# Reshaping an antibody interface on a DUF2922 protein

The surface this antibody Fv covered on its target, a DUF2922 domain-containing protein, combined an exposed strand, a helical face and neighboring loops, with hydrophobic side chains bordered by charged ones. All structures and changes in binding described here were predicted by computation, not measured.

Target sequence: MPTTKTLRLTFVTSDNKKASINVPEAAGDLEEVQVRDAMDKIANANVFERKGVDLYTKAQSAQYIERTTTSVFNDSKSM

Starting antibody: VH: EVQLVESGGGLVQPGGSLRLSCAASEFSLDDGLMSWVRQAPGKGLEWVSVIFGSGLIYYADSVKGRFTISRDNSKNTLYLQMNSLRAEDTGVYYCARFPIMGEDYWGQGTLVTVSS VL: DIQMTQSPSSLSASVGDRVTITCQASQDIYTQLNWYQQKPGKAPKLLIFDASRLQTGVPSRFSASGSGTDFTFTISSLQPEDIATYYCHQGYELPFTFGQGTRLEIK

Numbering runs sequentially along each chain. Initially, the heavy chain leaned on the helix around target Ile42, while light-chain CDR3 formed backbone hydrogen bonds with target Asn22 on the strand. Each step altered the current lead, the best design so far, and was compared with it.

## Step 1

Heavy-chain Leu33→Met, Gly55→Leu, Ile57→Pro and Pro99→Asn together ranked far higher and became the current lead. Met33 kept target Ile42 and also reached Ile21. Leu55 settled against target Leu30 and Ala38, where glycine had made no lasting contact, and Asn99 met target Asn46. Pro57 stayed off the target. Fuller hydrophobic coverage probably helped, though no change was isolated.

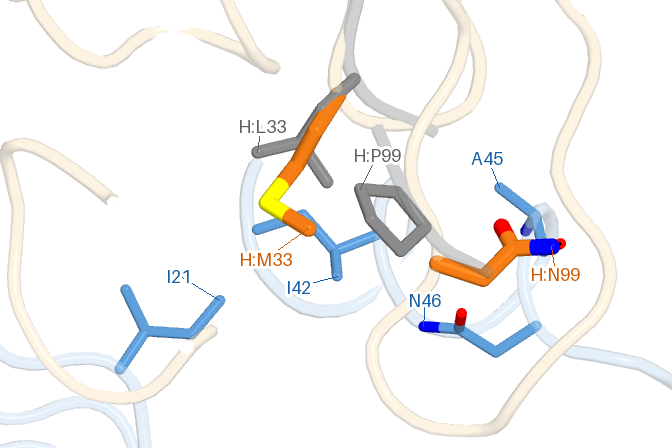
Heavy-chain Pro99→Asn and Leu33→Met near target Ile21, Ile42 and Asn46, with old side chains gray, new ones orange and target residues blue. Only one of the repeated predictions is pictured each time, with dashes for its possible hydrogen bonds; the description keeps to bonds found in a majority of the models.

## Step 2

Heavy-chain Gly32→His, Ser54→Thr and Tyr58→His, with light-chain Asp50→Asn, underperformed in silico. The smaller, more polar His58 only grazed target Val23 and Pro24, which tyrosine had covered. Position 32 lost its backbone hydrogen bond to target Lys41, position 54 its bond to target Asp37, and neutral Asn50 the salt bridge to target Lys17.

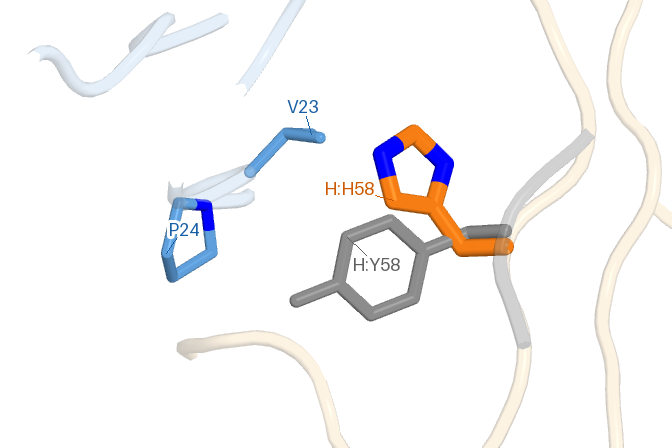
Heavy-chain Tyr58→His beside target Val23 and Pro24.

## Step 3

Heavy-chain Asp30→His and Arg97→Ile, with light-chain Gln32→Tyr and Tyr92→His, were predicted to be harmful. His30 gave up the salt bridge to target Lys41, and Ile97 could not hydrogen-bond to the backbone of target Ala45. Tyr32 preserved glutamine's contacts, while His92 still bonded to target Asn22 but no longer packed against it.

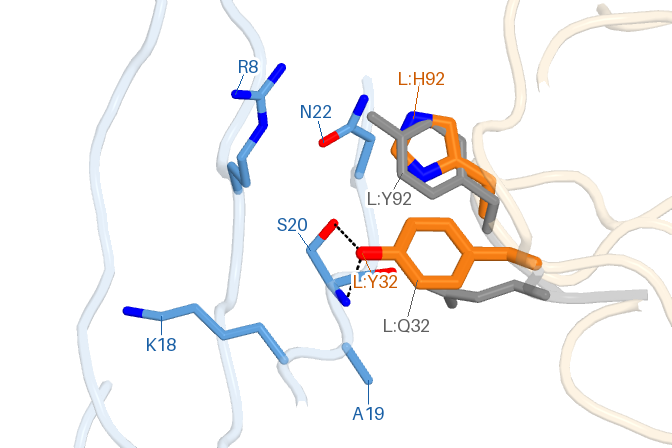
Light-chain Tyr92→His and Gln32→Tyr near target Ala19, Ser20 and Asn22.

## Step 4

Heavy-chain Gly32→Gln and light-chain Tyr92→Gln ranked level with the current lead, which stayed. Gln32 traded the bond to target Lys41 for packing on Ala45. Gln92 kept the backbone pairing with target Asn22, lost its other contacts there and bonded to Ser20. Gains may have offset losses.

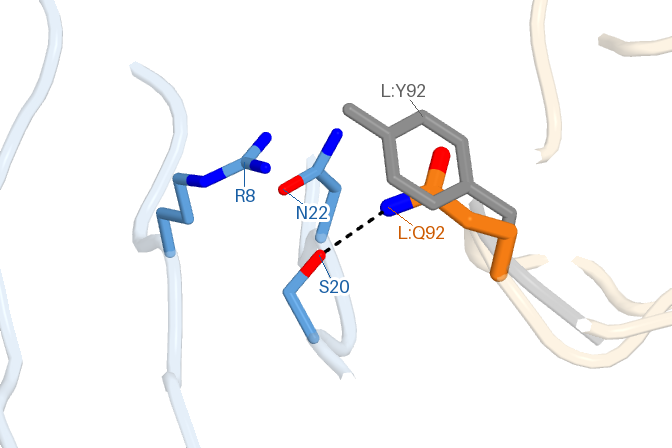
Light-chain Tyr92→Gln beside target Ser20 and Asn22.

## Step 5

Heavy-chain Tyr58→Val, Asn99→His and Ile100→Tyr, plus light-chain Glu93→His, gave what was expected to be a weaker binder. In heavy-chain CDR3, Tyr100 left the hydrophobic patch of target Phe11, Ile21 and Ile42 for Thr13, Ala19 and Thr57, perhaps because it was too large. Val58 fell short of target Pro24. His99 retained its contact, but His93 lost a hydrogen bond to target Asn22.

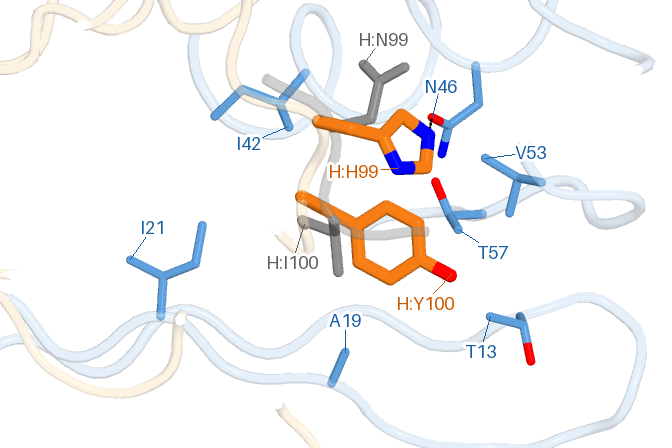
Heavy-chain Ile100→Tyr and Asn99→His among target Thr13, Ile21, Ile42 and Asn46.

## Step 6

Heavy-chain Gly53→Asn, Leu55→Asn and Arg97→Asn, with light-chain Phe96→His, ranked lower. Asn53 gained a hydrogen bond to target Asp37, but the antibody shifted and the other new residues lost touch with the target. Polar side chains probably suited neither target Leu30, formerly under Leu55, nor Ile21, formerly under Phe96.

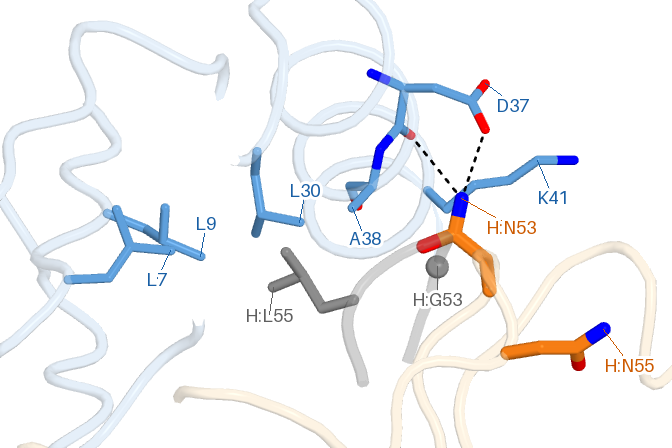
Heavy-chain Gly53→Asn and Leu55→Asn near target Leu30, Asp37 and Ala38.

## Step 7

The combination of heavy-chain Asp31→Trp, Gly32→Glu and Ile100→Met with light-chain Phe49→Val was predicted to be harmful. Met100 held target Phe11 but released Ile21 and Ile42, and Val49, in the framework, lost target Phe48. Trp31 lay against target Lys41, but as the antibody moved, that lysine lost its bonds to heavy-chain positions 30 and 32.

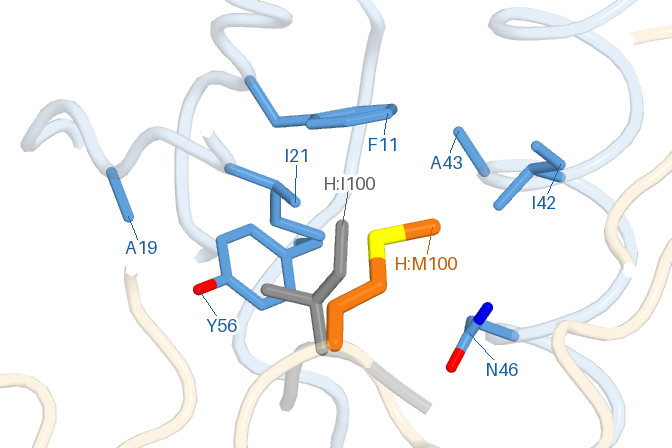
Heavy-chain Ile100→Met near target Phe11, Ile21 and Ile42.

## Step 8

Heavy-chain Leu56→Pro and Met101→Phe outperformed the current lead in silico and replaced it. Methionine had touched only target Thr13, whereas the broad phenylalanine ring also covered Leu55 and Thr57. In CDR2, Pro56 picked up target Leu30. Both plausibly buried more nonpolar surface, outweighing the loss of heavy-chain Arg97's hydrogen bond.

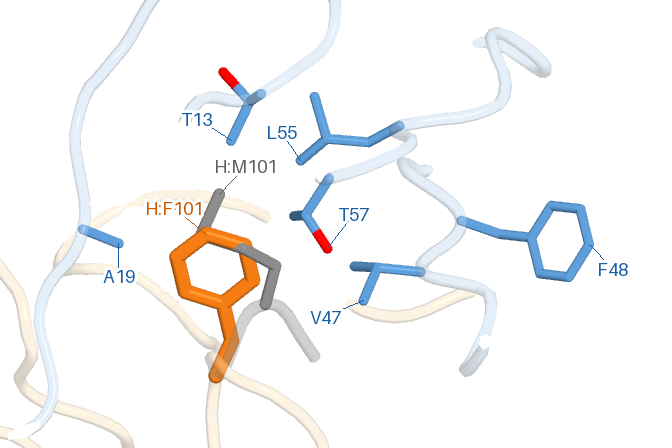
Heavy-chain Met101→Phe beside target Thr13, Leu55 and Thr57.

## Step 9

Heavy-chain Asp30→Arg and Tyr58→Ile, with light-chain Asp50→Ala and Arg53→Lys, ranked lower. Removing the aspartates broke the salt bridges to target Lys41 and Lys17, and Ile58 let go of target Pro24. Lys53 still paired with target Asp15 but sat near the like-charged Arg50, and the binding position shifted. A poorer charge match probably contributed.

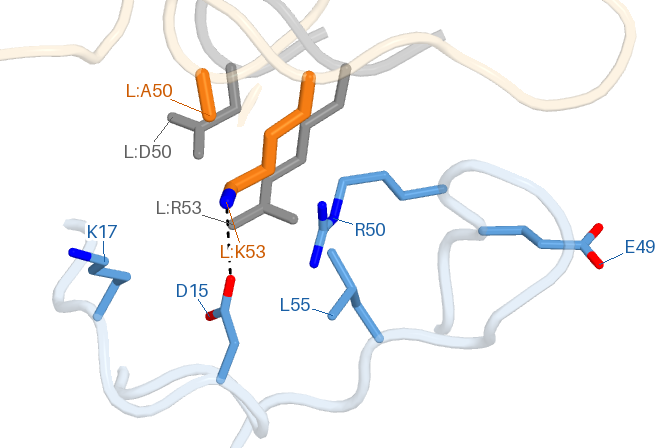
Light-chain Arg53→Lys and Asp50→Ala near target Asp15, Lys17 and Arg50.

## Step 10

Heavy-chain Asp31→Tyr and Asn99→Pro were predicted to be harmless, without displacing the current lead. Tyr31 rested on target Lys41 and Asn44, which aspartate had only brushed, while position 99 remained marginal. The extra packing brought no evident gain.

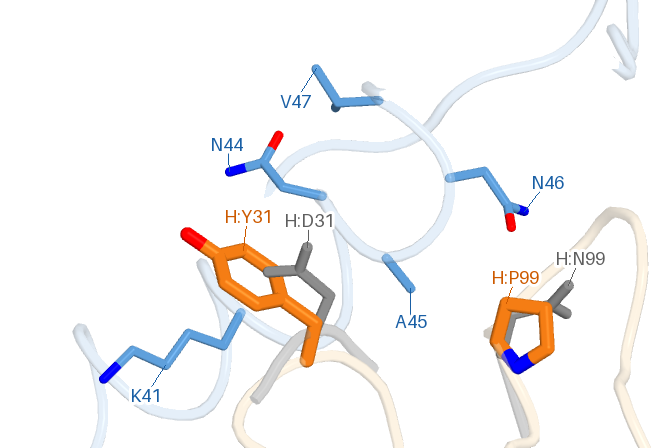
Heavy-chain Asp31→Tyr and Asn99→Pro near target Lys41, Asn44 and Asn46.

## Step 11

Heavy-chain Asp30→Gly and Phe52→Trp, with light-chain Phe49→Trp and Phe96→Ile, ranked about the same and were not kept. Trp52 spread across target Leu9, Ile21, Val23 and Ile42, and Trp49 added target Phe48, while Ile96 lost target Ile21. Heavy-chain Asp31 took over the salt bridge to target Lys41, possibly cushioning the removal of Asp30.

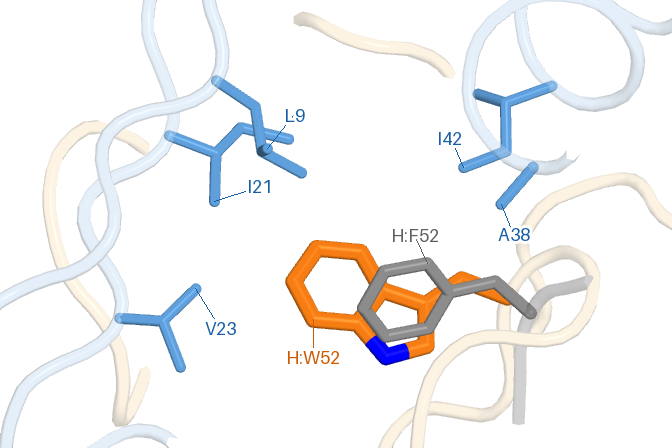
Heavy-chain Phe52→Trp among target Leu9, Ile21, Val23 and Ile42.

## Step 12

Heavy-chain Asp31→Tyr, Phe98→Tyr and Glu103→Ala, with light-chain Gly91→Asn, produced an expected stronger binder that became the current lead. Tyr31 again packed on target Lys41 and Asn44, and the other new residues made little or no contact. Heavy-chain Asn99 and Asp104 now hydrogen-bonded to target Asn46, and Arg97 regained target Ala45. Since Tyr31 had brought no gain in step 10's pairing, an indirect adjustment of CDR3 may have mattered.

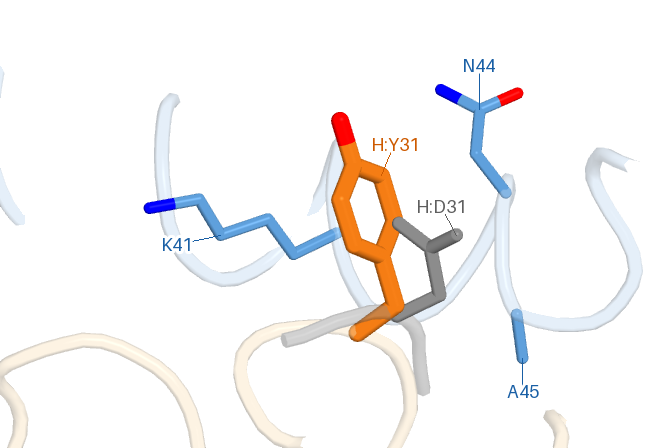
Heavy-chain Asp31→Tyr beside target Lys41, Asn44 and Ala45.

## Step 13

Heavy-chain Leu55→Asp, Arg97→Glu, Tyr98→Pro and Asn99→Thr ranked far lower. No reliable binding arrangement emerged, so the new contacts were unknown. A charge replacing the leucine that covered target Leu30, Val35 and Ala38 was probably costly, and the charge reversal and proline may have disturbed CDR3.

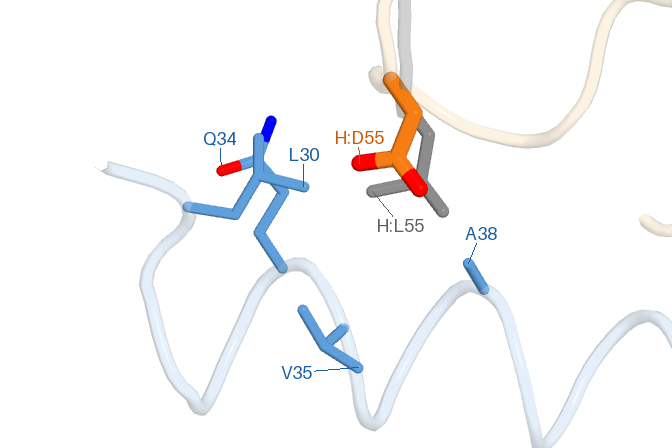
Heavy-chain Leu55→Asp, overlaid on the earlier design's pose, near target Leu30, Gln34, Val35 and Ala38.

## Step 14

Heavy-chain Ser54→Lys and Asn99→Thr left the ranking essentially unchanged, and the current lead stood. Position 54 bonded to target Gln34 through its backbone, which lysine preserved. Hydrogen bonds to target Asn46 and Glu49 disappeared, suggesting that they were not essential.

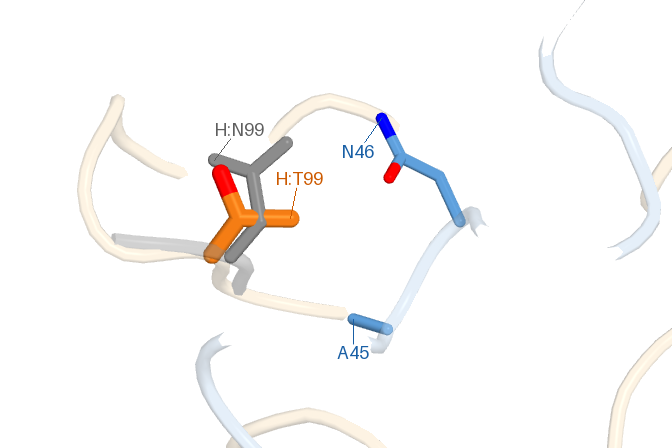
Heavy-chain Asn99→Thr beside target Ala45 and Asn46.

## Step 15

In silico, heavy-chain Gly53→Leu and Tyr98→Ser underperformed. Leu53 pressed on target Lys41, while heavy-chain Asp30 lost its salt bridge there and Leu55 lost target Leu30. Ser98 gave up only a glancing contact. As in step 6, a side chain at position 53 may have crowded the helix.

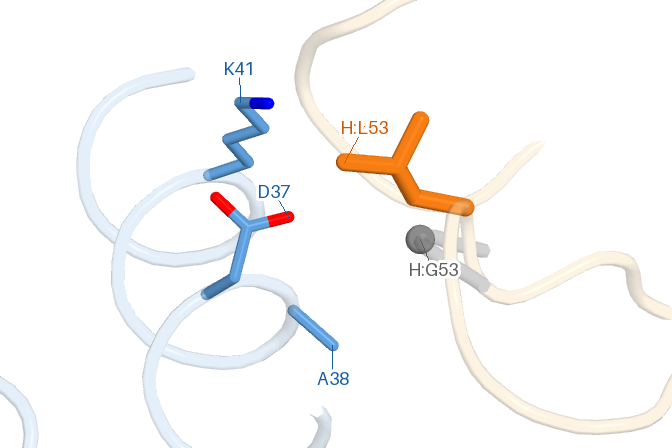
Heavy-chain Gly53→Leu near target Asp37, Ala38 and Lys41.

## Step 16

Heavy-chain Gly32→Thr and Tyr58→Asp, with light-chain Tyr92→Leu and Leu94→Tyr, were expected to make a weaker binder. Thr32 lost the backbone bond to target Lys41, and the short, charged Asp58 largely uncovered target Val23 and Pro24. Tyr94 reached that proline, and backbone pairing with target Asn22 survived, but Leu92 no longer packed against the asparagine.

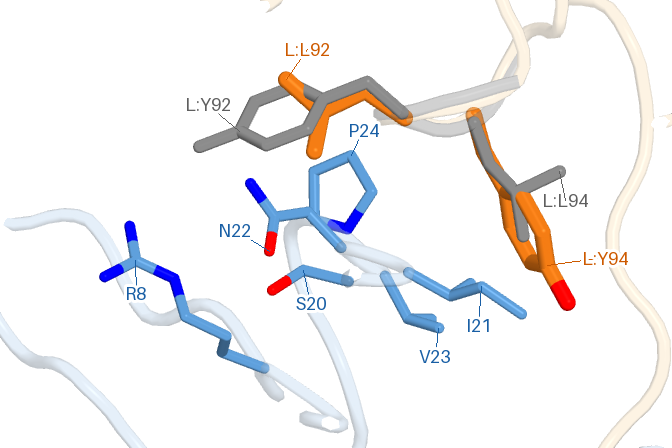
Light-chain Tyr92→Leu and Leu94→Tyr along target Ser20, Asn22, Val23 and Pro24.

## Step 17

Heavy-chain Ile100→Val and light-chain Thr31→Tyr were predicted to be harmless but no better, and were set aside. Val100, branched like isoleucine, kept target Phe11 and Thr57 while exchanging Ala19 and Ile21 for Ile42. Light-chain position 31 still only skimmed target Lys17.

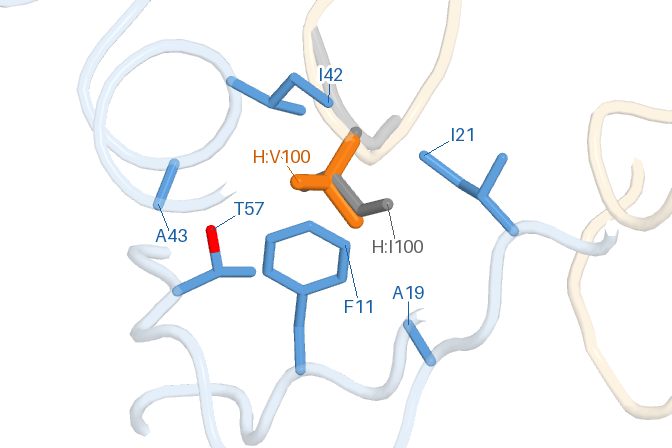
Heavy-chain Ile100→Val among target Phe11, Ile21, Ile42 and Thr57.

## Step 18

Heavy-chain Tyr31→Arg and light-chain Leu94→Val ranked lower. Arg31 abandoned target Lys41 and Asn44 for Phe48, perhaps repelled by the lysine. Val94 kept leucine's contacts, but neighboring heavy-chain Tyr58 lost target Pro24.

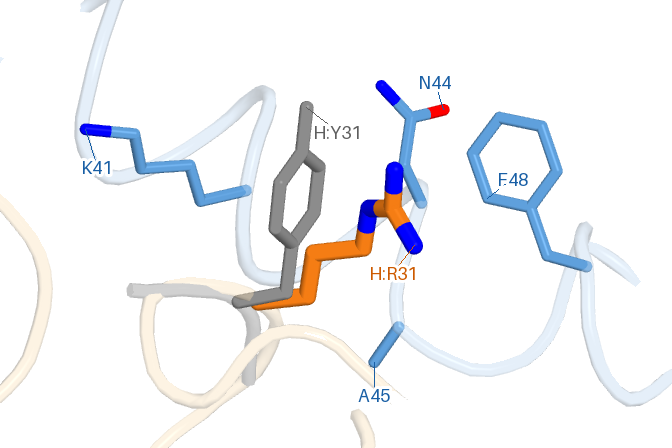
Heavy-chain Tyr31→Arg near target Lys41, Asn44 and Phe48.

## What the predictions favor on this target

The best design came from step 12 and also carried the changes of steps 1 and 8. It ranked far above the starting antibody, with a confidently modelled interface.

Final antibody: VH: EVQLVESGGGLVQPGGSLRLSCAASEFSLDYGMMSWVRQAPGKGLEWVSVIFGSLPPYYADSVKGRFTISRDNSKNTLYLQMNSLRAEDTGVYYCARYNIFGADYWGQGTLVTVSS VL: DIQMTQSPSSLSASVGDRVTITCQASQDIYTQLNWYQQKPGKAPKLLIFDASRLQTGVPSRFSASGSGTDFTFTISSLQPEDIATYYCHQNYELPFTFGQGTRLEIK

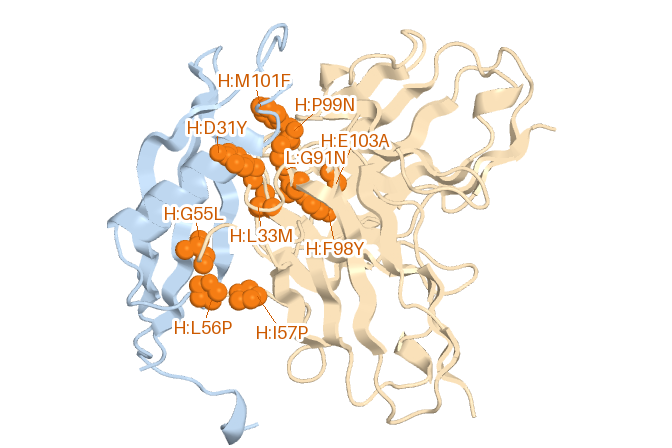
The final complex, with the target pale blue, the antibody pale orange and side chains differing from the start as orange spheres.

Because changes came in groups, individual preferences remain inferences. The predictions favored broad nonpolar coverage by the heavy chain: Met33 on target Ile21 and Ile42, Leu55 and Pro56 around target Leu30, an aromatic residue at 52, Tyr58 over target Val23 and Pro24, isoleucine or valine at 100 against target Phe11, and Phe101 across target Thr13, Leu55 and Thr57.

Around that core, they favored an acidic heavy-chain residue near target Lys41, light-chain Asp50 opposite target Lys17, and light-chain Arg53 opposite target Asp15. Light-chain positions 92 and 94 paired with target Asn22 through their backbones, even with different side chains. Heavy-chain positions 54 and 99 tolerated some variety.

Lower-ranking designs suggested what to avoid in the heavy chain: polar residues at 55, smaller ones at 58, longer ones at 100, arginine near target Lys41, and replacement of Gly53 or Arg97. Gly32 also looked worth keeping, since every substitute lost its backbone hydrogen bond to target Lys41.